# Designing a minibinder for a DUF3263 protein

The target is a DUF3263 domain-containing protein from Nocardiaceae.

Target sequence: MTPNERSILEFAERWHRFDGGDEYILPTFGITPAVFYQRVLRLLIVGNSNGMDMPTCELLRQLCYRKLALLRPERTPINGALKLPASPPECA

Starting binder sequence: MEKLKREAVRDADALLKKVSEKEARLFLIRLMRLVEAATTASQLRRLQEKLGRVAEENASVSAEFARELRKMKRILRRAEEILSN

Computed backbone of the complex, before any changes:
């Protein structure tokens, strides 16, 4: 996990209880909230939780799915509720 | 409607004085600015939804914080009802 990826997860963990901190994402990371949440979700899927406990990981995944649904164009989901991972990532 | 918005801002400011966690403080400061700027029912509705989500995510961490956010949500719902005919 790179320092940039660690910073993304740490920011996401700090802000998850406060609806994500979307207004600070672009000034902090130079990326859009959509890109930010895609990266967070990817990191959680591959098990790069940076020591984050499983309840917090689950809350953060749910935040990412909610935010990405709001930011994506409407489309027909596969299997009714498209989730990128079939199961939560396993801790290392 | 402006009286209700001011009431919500006063409640947020009072809560801000009790809270030390940086992200919680920044959330409350931003919330106050958004409430003061809100002029449409849609803006007020989105703020209510945000307050509900944040209250829920903090209920097990601080019942008082969650309770105060739900109170502010109710105040903003009343303000939205005035604007929505």

Every structure and outcome here is a computed prediction; none comes from a measurement.

## The face formed by binder helices 2 and 3

Is F27I+R53K+E57W beneficial, detrimental or neutral? In the starting design, the first parent, binder F27 rests on target F18, binder E57 lies against target R17, and binder R53 forms a salt bridge with target D19 beside target R66.

It is predicted to be strongly detrimental. No reliable bound arrangement emerges, so there are no new contacts to show which substitution is responsible.

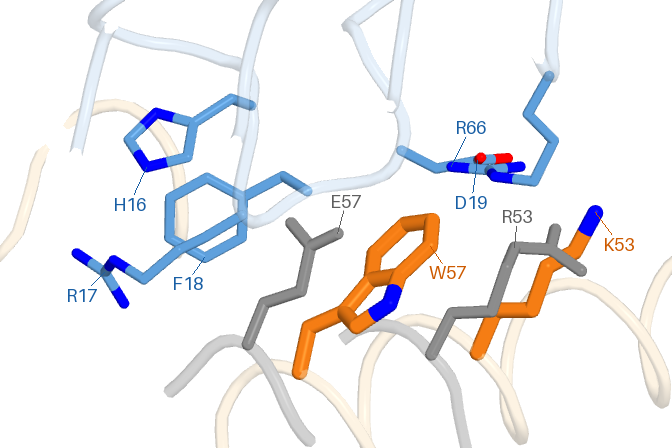
Binder E57W and R53K near target R17, D19 and R66, with old side chains gray, new ones orange and target residues blue. The close-ups each come from a single predicted structure, whose polar contacts are dashed; some don't hold up in repeat predictions, and the text doesn't count them.

Would I regret ordering E23V+A24V+K50N? Binder E23 pairs with target R14 and touches target W15 and F18, binder A24 also meets F18, and binder K50 pairs with target D19.

Probably; predicted binding gets much worse. The candidate cannot be placed on the target with confidence, plausibly because it gives up salt bridges from both helices at once.

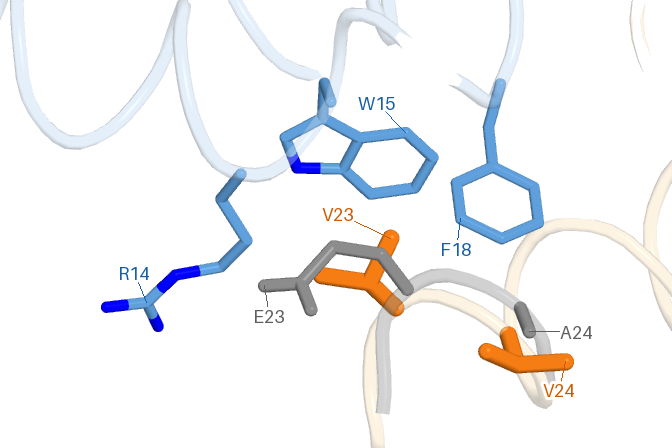
Binder E23V and A24V beside target R14, W15 and F18.

Does E57L, which replaces a helix 3 glutamate lying against target R17, weaken the interaction?

No, the modelled interaction tightens, and this candidate becomes the parent. Binder L57 keeps the contact with target R17 and also reaches target L59. Leucine probably suits the nonpolar surface formed by L59 and the hydrocarbon stem of the arginine.

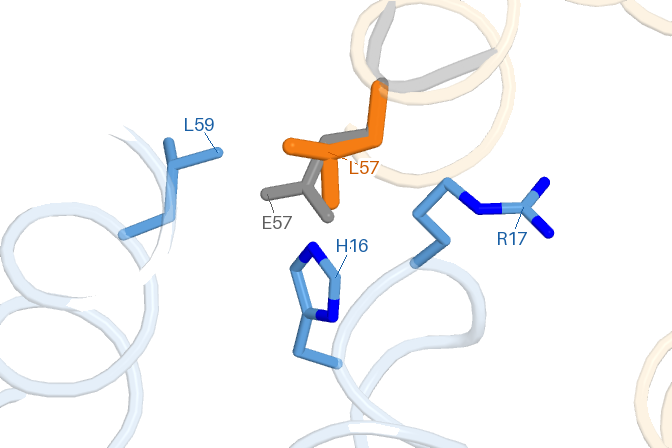
Binder E57L near target H16, R17 and L59, with the old binder laid onto the new pose.

## Around the target's R17–D19 loop

Would K22M+V54W+L57Q count as affinity-maturing? Binder K22 has no lasting target contact, binder V54 sits against target F18, and binder L57 spans target R17 and L59.

No, it erodes predicted affinity. Binder M22 stays out of contact, W54 meets target D19 instead of F18, and binder Q57 only grazes the target. The binder shifts, and its K50 and R53 lose their salt bridges to target D19, perhaps crowded out by the tryptophan.

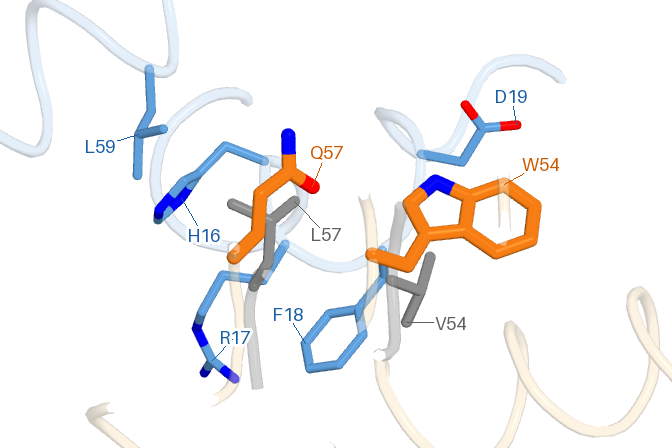
Binder L57Q and V54W with target R17, F18, D19 and L59.

Does L26Y+R53T+N58E help or hurt? Binder L26 leans on target W15, binder R53 pairs with target D19, and binder N58 hydrogen-bonds to target R17, including its backbone.

It hurts predicted binding badly, leaving no convincing complex. Threonine cannot form a salt bridge and glutamate lacks asparagine's hydrogen-bond donor, so a lost hold on the loop is a plausible cause.

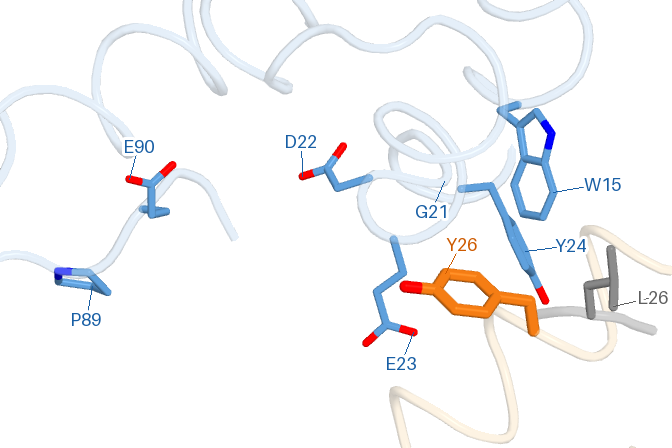
Binder L26Y near target W15, E23 and Y24.

Which label fits F27E+V54Y, where both original residues press against target F18: beneficial, detrimental or neutral?

Detrimental, by a wide computed margin. Both new side chains still reach F18, but binder E27 sits near the like charge of target E23. Binder E21, K50 and R53 also lose interactions with target F18, D19 and R66, respectively. Charge and extra bulk probably fit poorly around the phenyl ring.

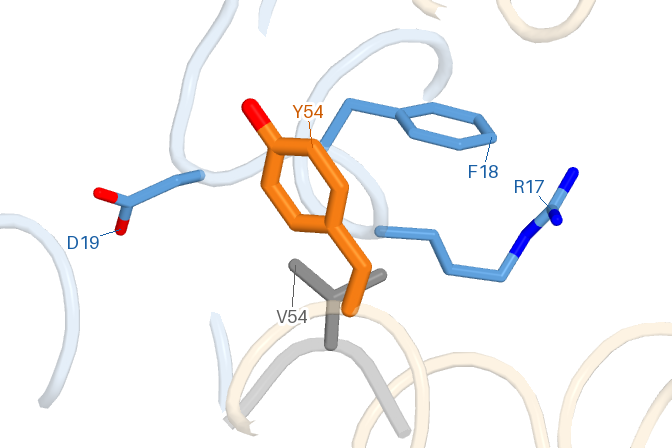
Binder V54Y beside target R17, F18 and D19.

Is A24V+F65H an order I'd regret, given that binder A24 and F65 both touch target F18?

Probably; binding is expected to fall sharply. Binder V24 keeps its contact, but H65 has no steady partner and binder E21 comes off target F18. The likely cost is a less complete enclosure of that ring, though neither substitution is tested alone.

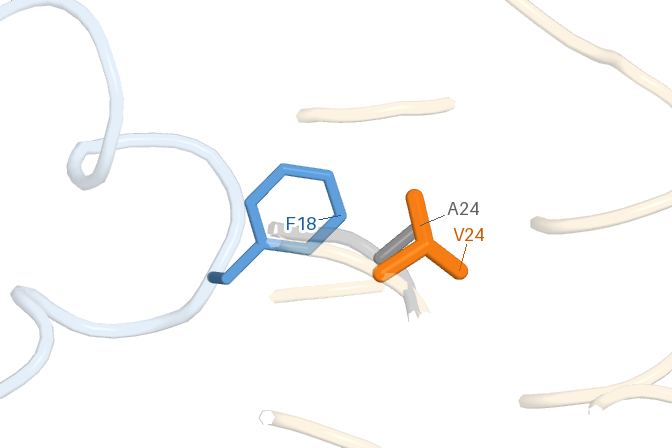
Binder A24V next to target F18.

## The rim and the binder's outlying positions

Does E36R+E56K weaken the interaction, when neither glutamate is in regular contact with the target?

No, the interaction is predicted to tighten, and both substitutions pass into the parent. The binder settles into a shifted position, yet neither new residue engages the target. Its more positive net charge might matter, but the contacts do not explain the gain.

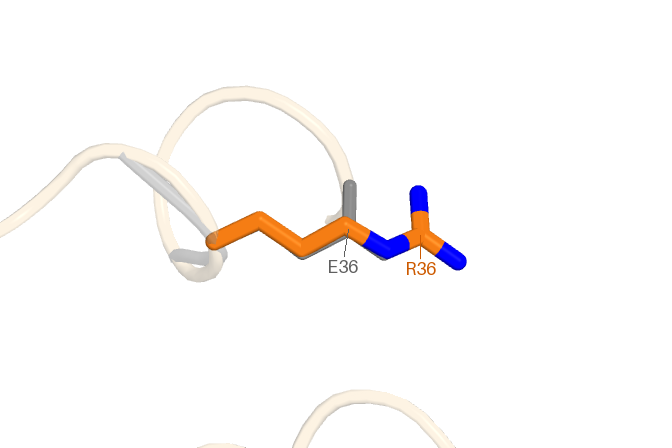
Binder E36R, with the old binder laid onto the new pose and no target residue close enough to draw.

Is D11N+S84A an affinity-maturing change? These residues, in binder helices 1 and 4, make no sustained contact with the target.

No, predicted affinity stays about flat, and the parent is kept. The replacements also remain outside the interface, which probably accounts for the indifference.

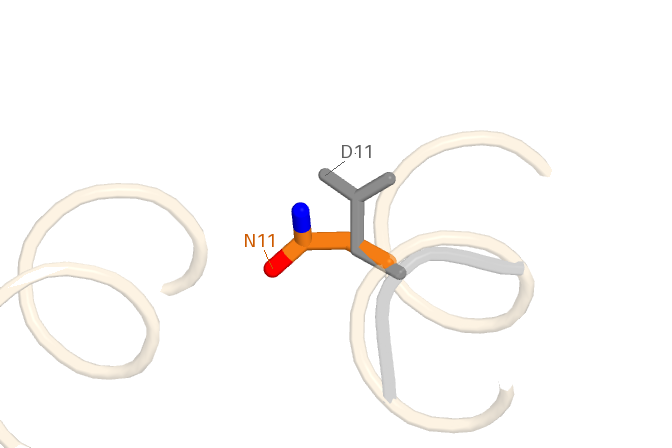
Binder D11N, with no target residue near enough to show.

Does Q43I+R46K+F65D help or hurt? Binder Q43 has no steady partner, binder R46 just brushes target E90, and binder F65 lies against target F18.

It hurts modelled binding severely. The binder moves, and none of the new residues holds a target contact. As with F65H, removing the aromatic neighbor of target F18 is a likely cause, but again it is not isolated.

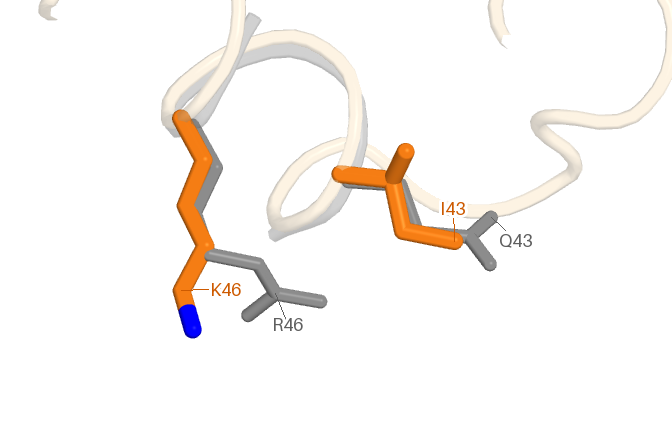
Binder R46K and Q43I, with the old binder laid onto the new pose and no target residue within drawing range.

Would you call E21D+R30L+L57K beneficial, detrimental or neutral? Binder E21 pairs with target R17 and touches F18, binder R30 meets target E23, and binder L57 covers target R17 and L59.

Detrimental, according to the prediction. Binder D21 loses the salt bridge and hardly reaches target F18, while binder L30 still meets target E23. Binder K57 keeps target R17 but leaves L59. New backbone hydrogen bonds, from binder K57 to target H16 and binder L26 to target Y24, apparently fail to offset these losses.

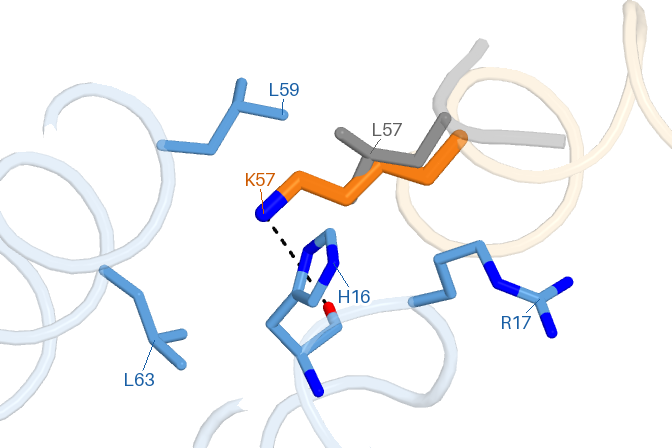
Binder L57K among target H16, R17, L59 and L63.

Would I regret ordering A59G+E81R, at two binder positions with no stable target contact?

Not really; computed binding is essentially unchanged, though the parent stays as it is. Neither replacement finds a target partner, so the interface probably feels little of the change.

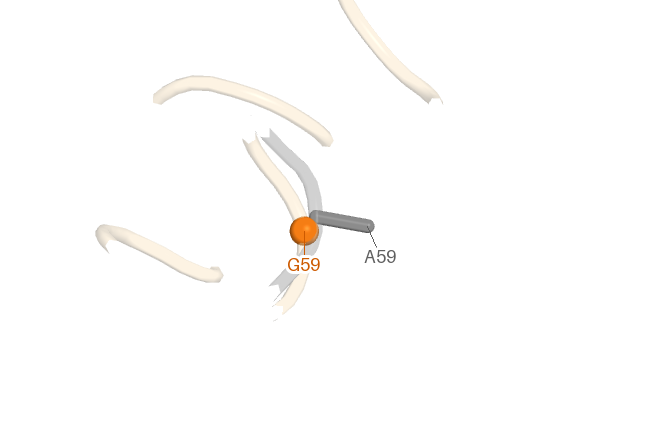
Binder A59G, with no target residue close enough to appear.

Does E23D+L34R+Q43Y weaken the interaction? Binder E23 contacts target R14, W15 and F18, binder L34 touches target E90, and binder Q43 has no steady partner.

Yes, the predicted interaction weakens. Binder D23 keeps the same partners, binder R34 forms salt bridges with target E23 and E90, and binder Y43 and L57 reach target C91 and H16, respectively. However, binder E21 leaves target F18 and binder V61 leaves target R17. Gains at the rim may not repay a disturbed fit at the loop.

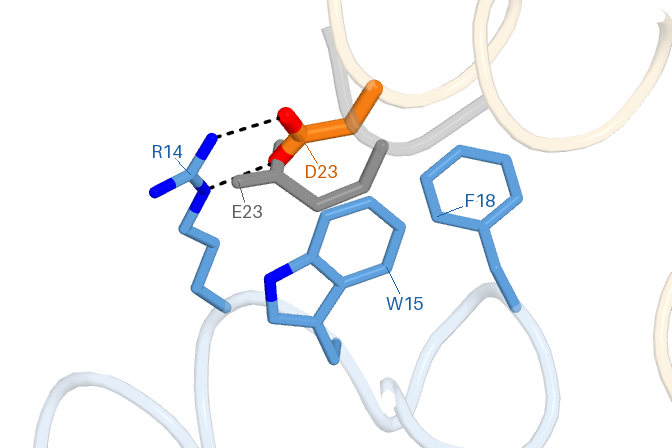
Binder E23D beside target R14, W15 and F18.

Would R30G+L34D+M72I be considered affinity-maturing? Binder R30 touches target E23, binder L34 touches target E90, and binder M72 has no lasting target contact.

Yes, predicted affinity matures, and all three substitutions join the parent. None of the new residues holds a target contact, but binder R33 now forms a salt bridge with target E23, perhaps using room vacated by R30. Binder K50 loses its salt bridge to target D19 and binder V61 eases off target R17, so the contacts explain the gain only partly.

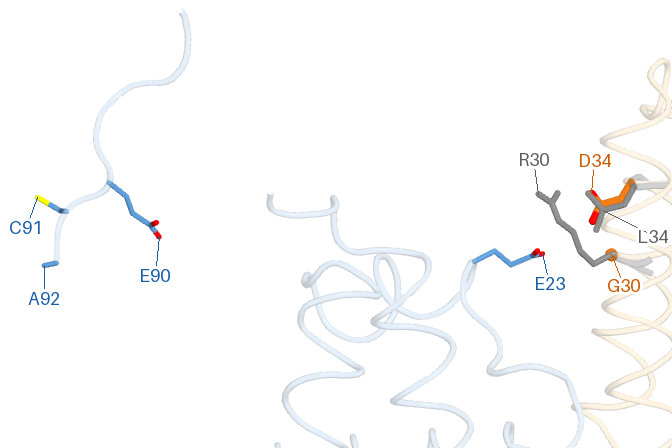
Binder R30G and L34D with target E23, E90, C91 and A92.

## The binder's contacts with target R17 and F18

Does A24W+N58Q help or hurt, with binder A24 tucked against target F18 and binder N58 hydrogen-bonded to target R17?

It hurts predicted binding greatly. Binder W24 touches target F18, but binder E21 and F65 no longer do. Binder Q58 retains only the backbone hydrogen bond to target R17. The larger side chains may pry open a closely fitted site.

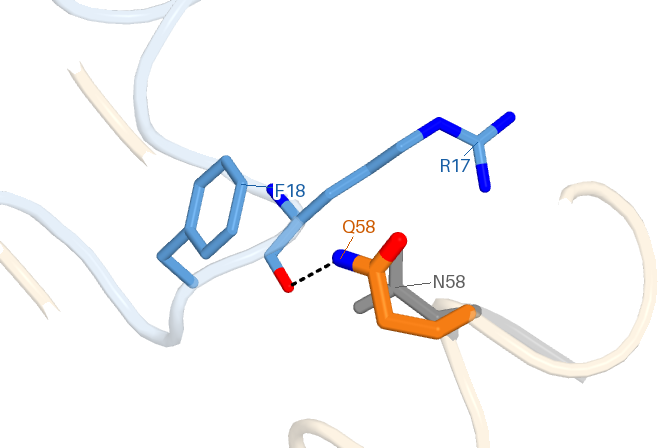
Binder N58Q beside target R17 and F18.

Is V54W+N58Q beneficial, detrimental or neutral? In the parent, binder V54 supports target F18 while binder N58 holds target R17.

It is computed to be highly detrimental, with no trustworthy bound arrangement. Both substitutions also appear in earlier candidates that lose ground, which suggests little spare room here.

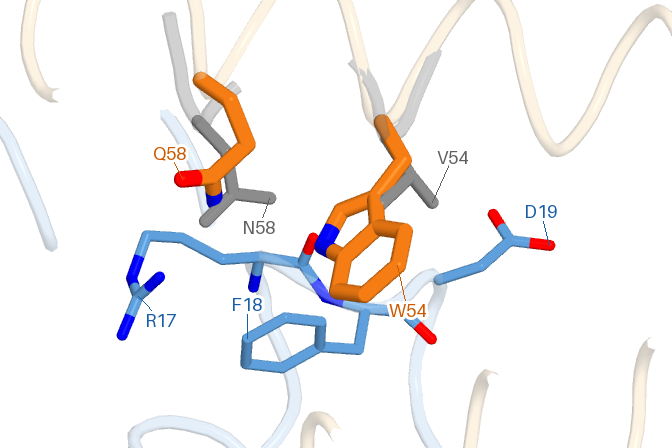
Binder N58Q and V54W near target R17, F18 and D19, with the variant laid onto the earlier design's pose.

Is L26S+L57K+V61K something I'd regret ordering? Binder L26 rests on target W15 and Y24, binder L57 on target R17 and L59, and binder V61 skims target R17.

Probably; expected binding is far poorer. Binder S26 keeps its neighbors but offers less nonpolar surface. Binder K57 again trades target L59 for a hydrogen bond to the target H16 backbone. Both lysines lie against target R17, and K61 brings its positive charge close enough to suggest repulsion.

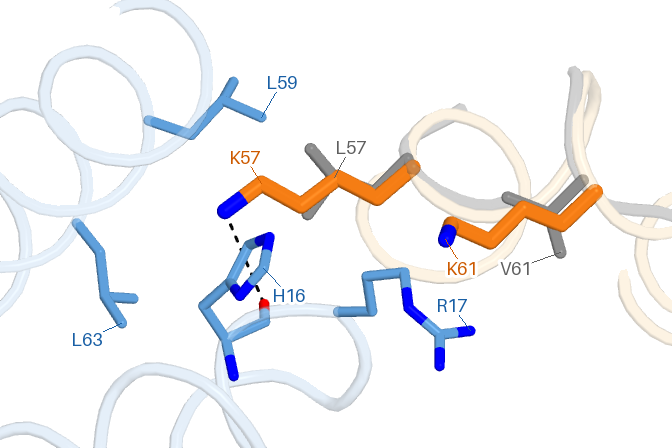
Binder L57K and V61K with target H16, R17, L59 and L63.

## The whole interface

The best design combines E57L, E36R+E56K and R30G+L34D+M72I. It is predicted to bind far better than the starting design, with a confidently modelled interface.

Final binder sequence: MEKLKREAVRDADALLKKVSEKEARLFLIGLMRDVRAATTASQLRRLQEKLGRVAKLNASVSAEFARELRKIKRILRRAEEILSN

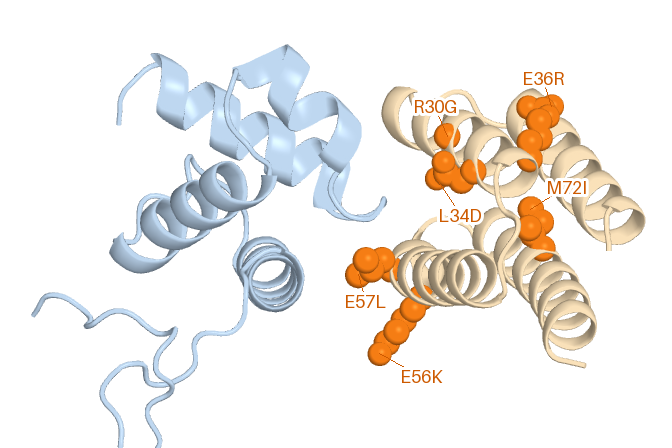
The final complex, with the target pale blue, the binder pale orange and side chains that differ from the start as orange spheres.

The predictions favor a snug nonpolar pocket for target F18, built from aromatic binder F27 and F65 and compact A24 and V54. Target R17 is best served by a salt bridge from binder E21, hydrogen bonds from binder N58, and a leucine at binder position 57 that also reaches target L59. That leucine is the only substitution tested alone; the other preferences are inferred from combinations.

Around this center, the favored design sets nonpolar binder L26 against target W15 and Y24, and pairs binder E23, R33 and R53 with target R14, E23 and D19, respectively. Positive residues at binder positions 36 and 56 are jointly favored despite making no steady contact. The predictions argue against extra bulk at binder positions 24 and 54, polar replacements for 26, 27 or 65, longer side chains at 58, and lysines beside target R17.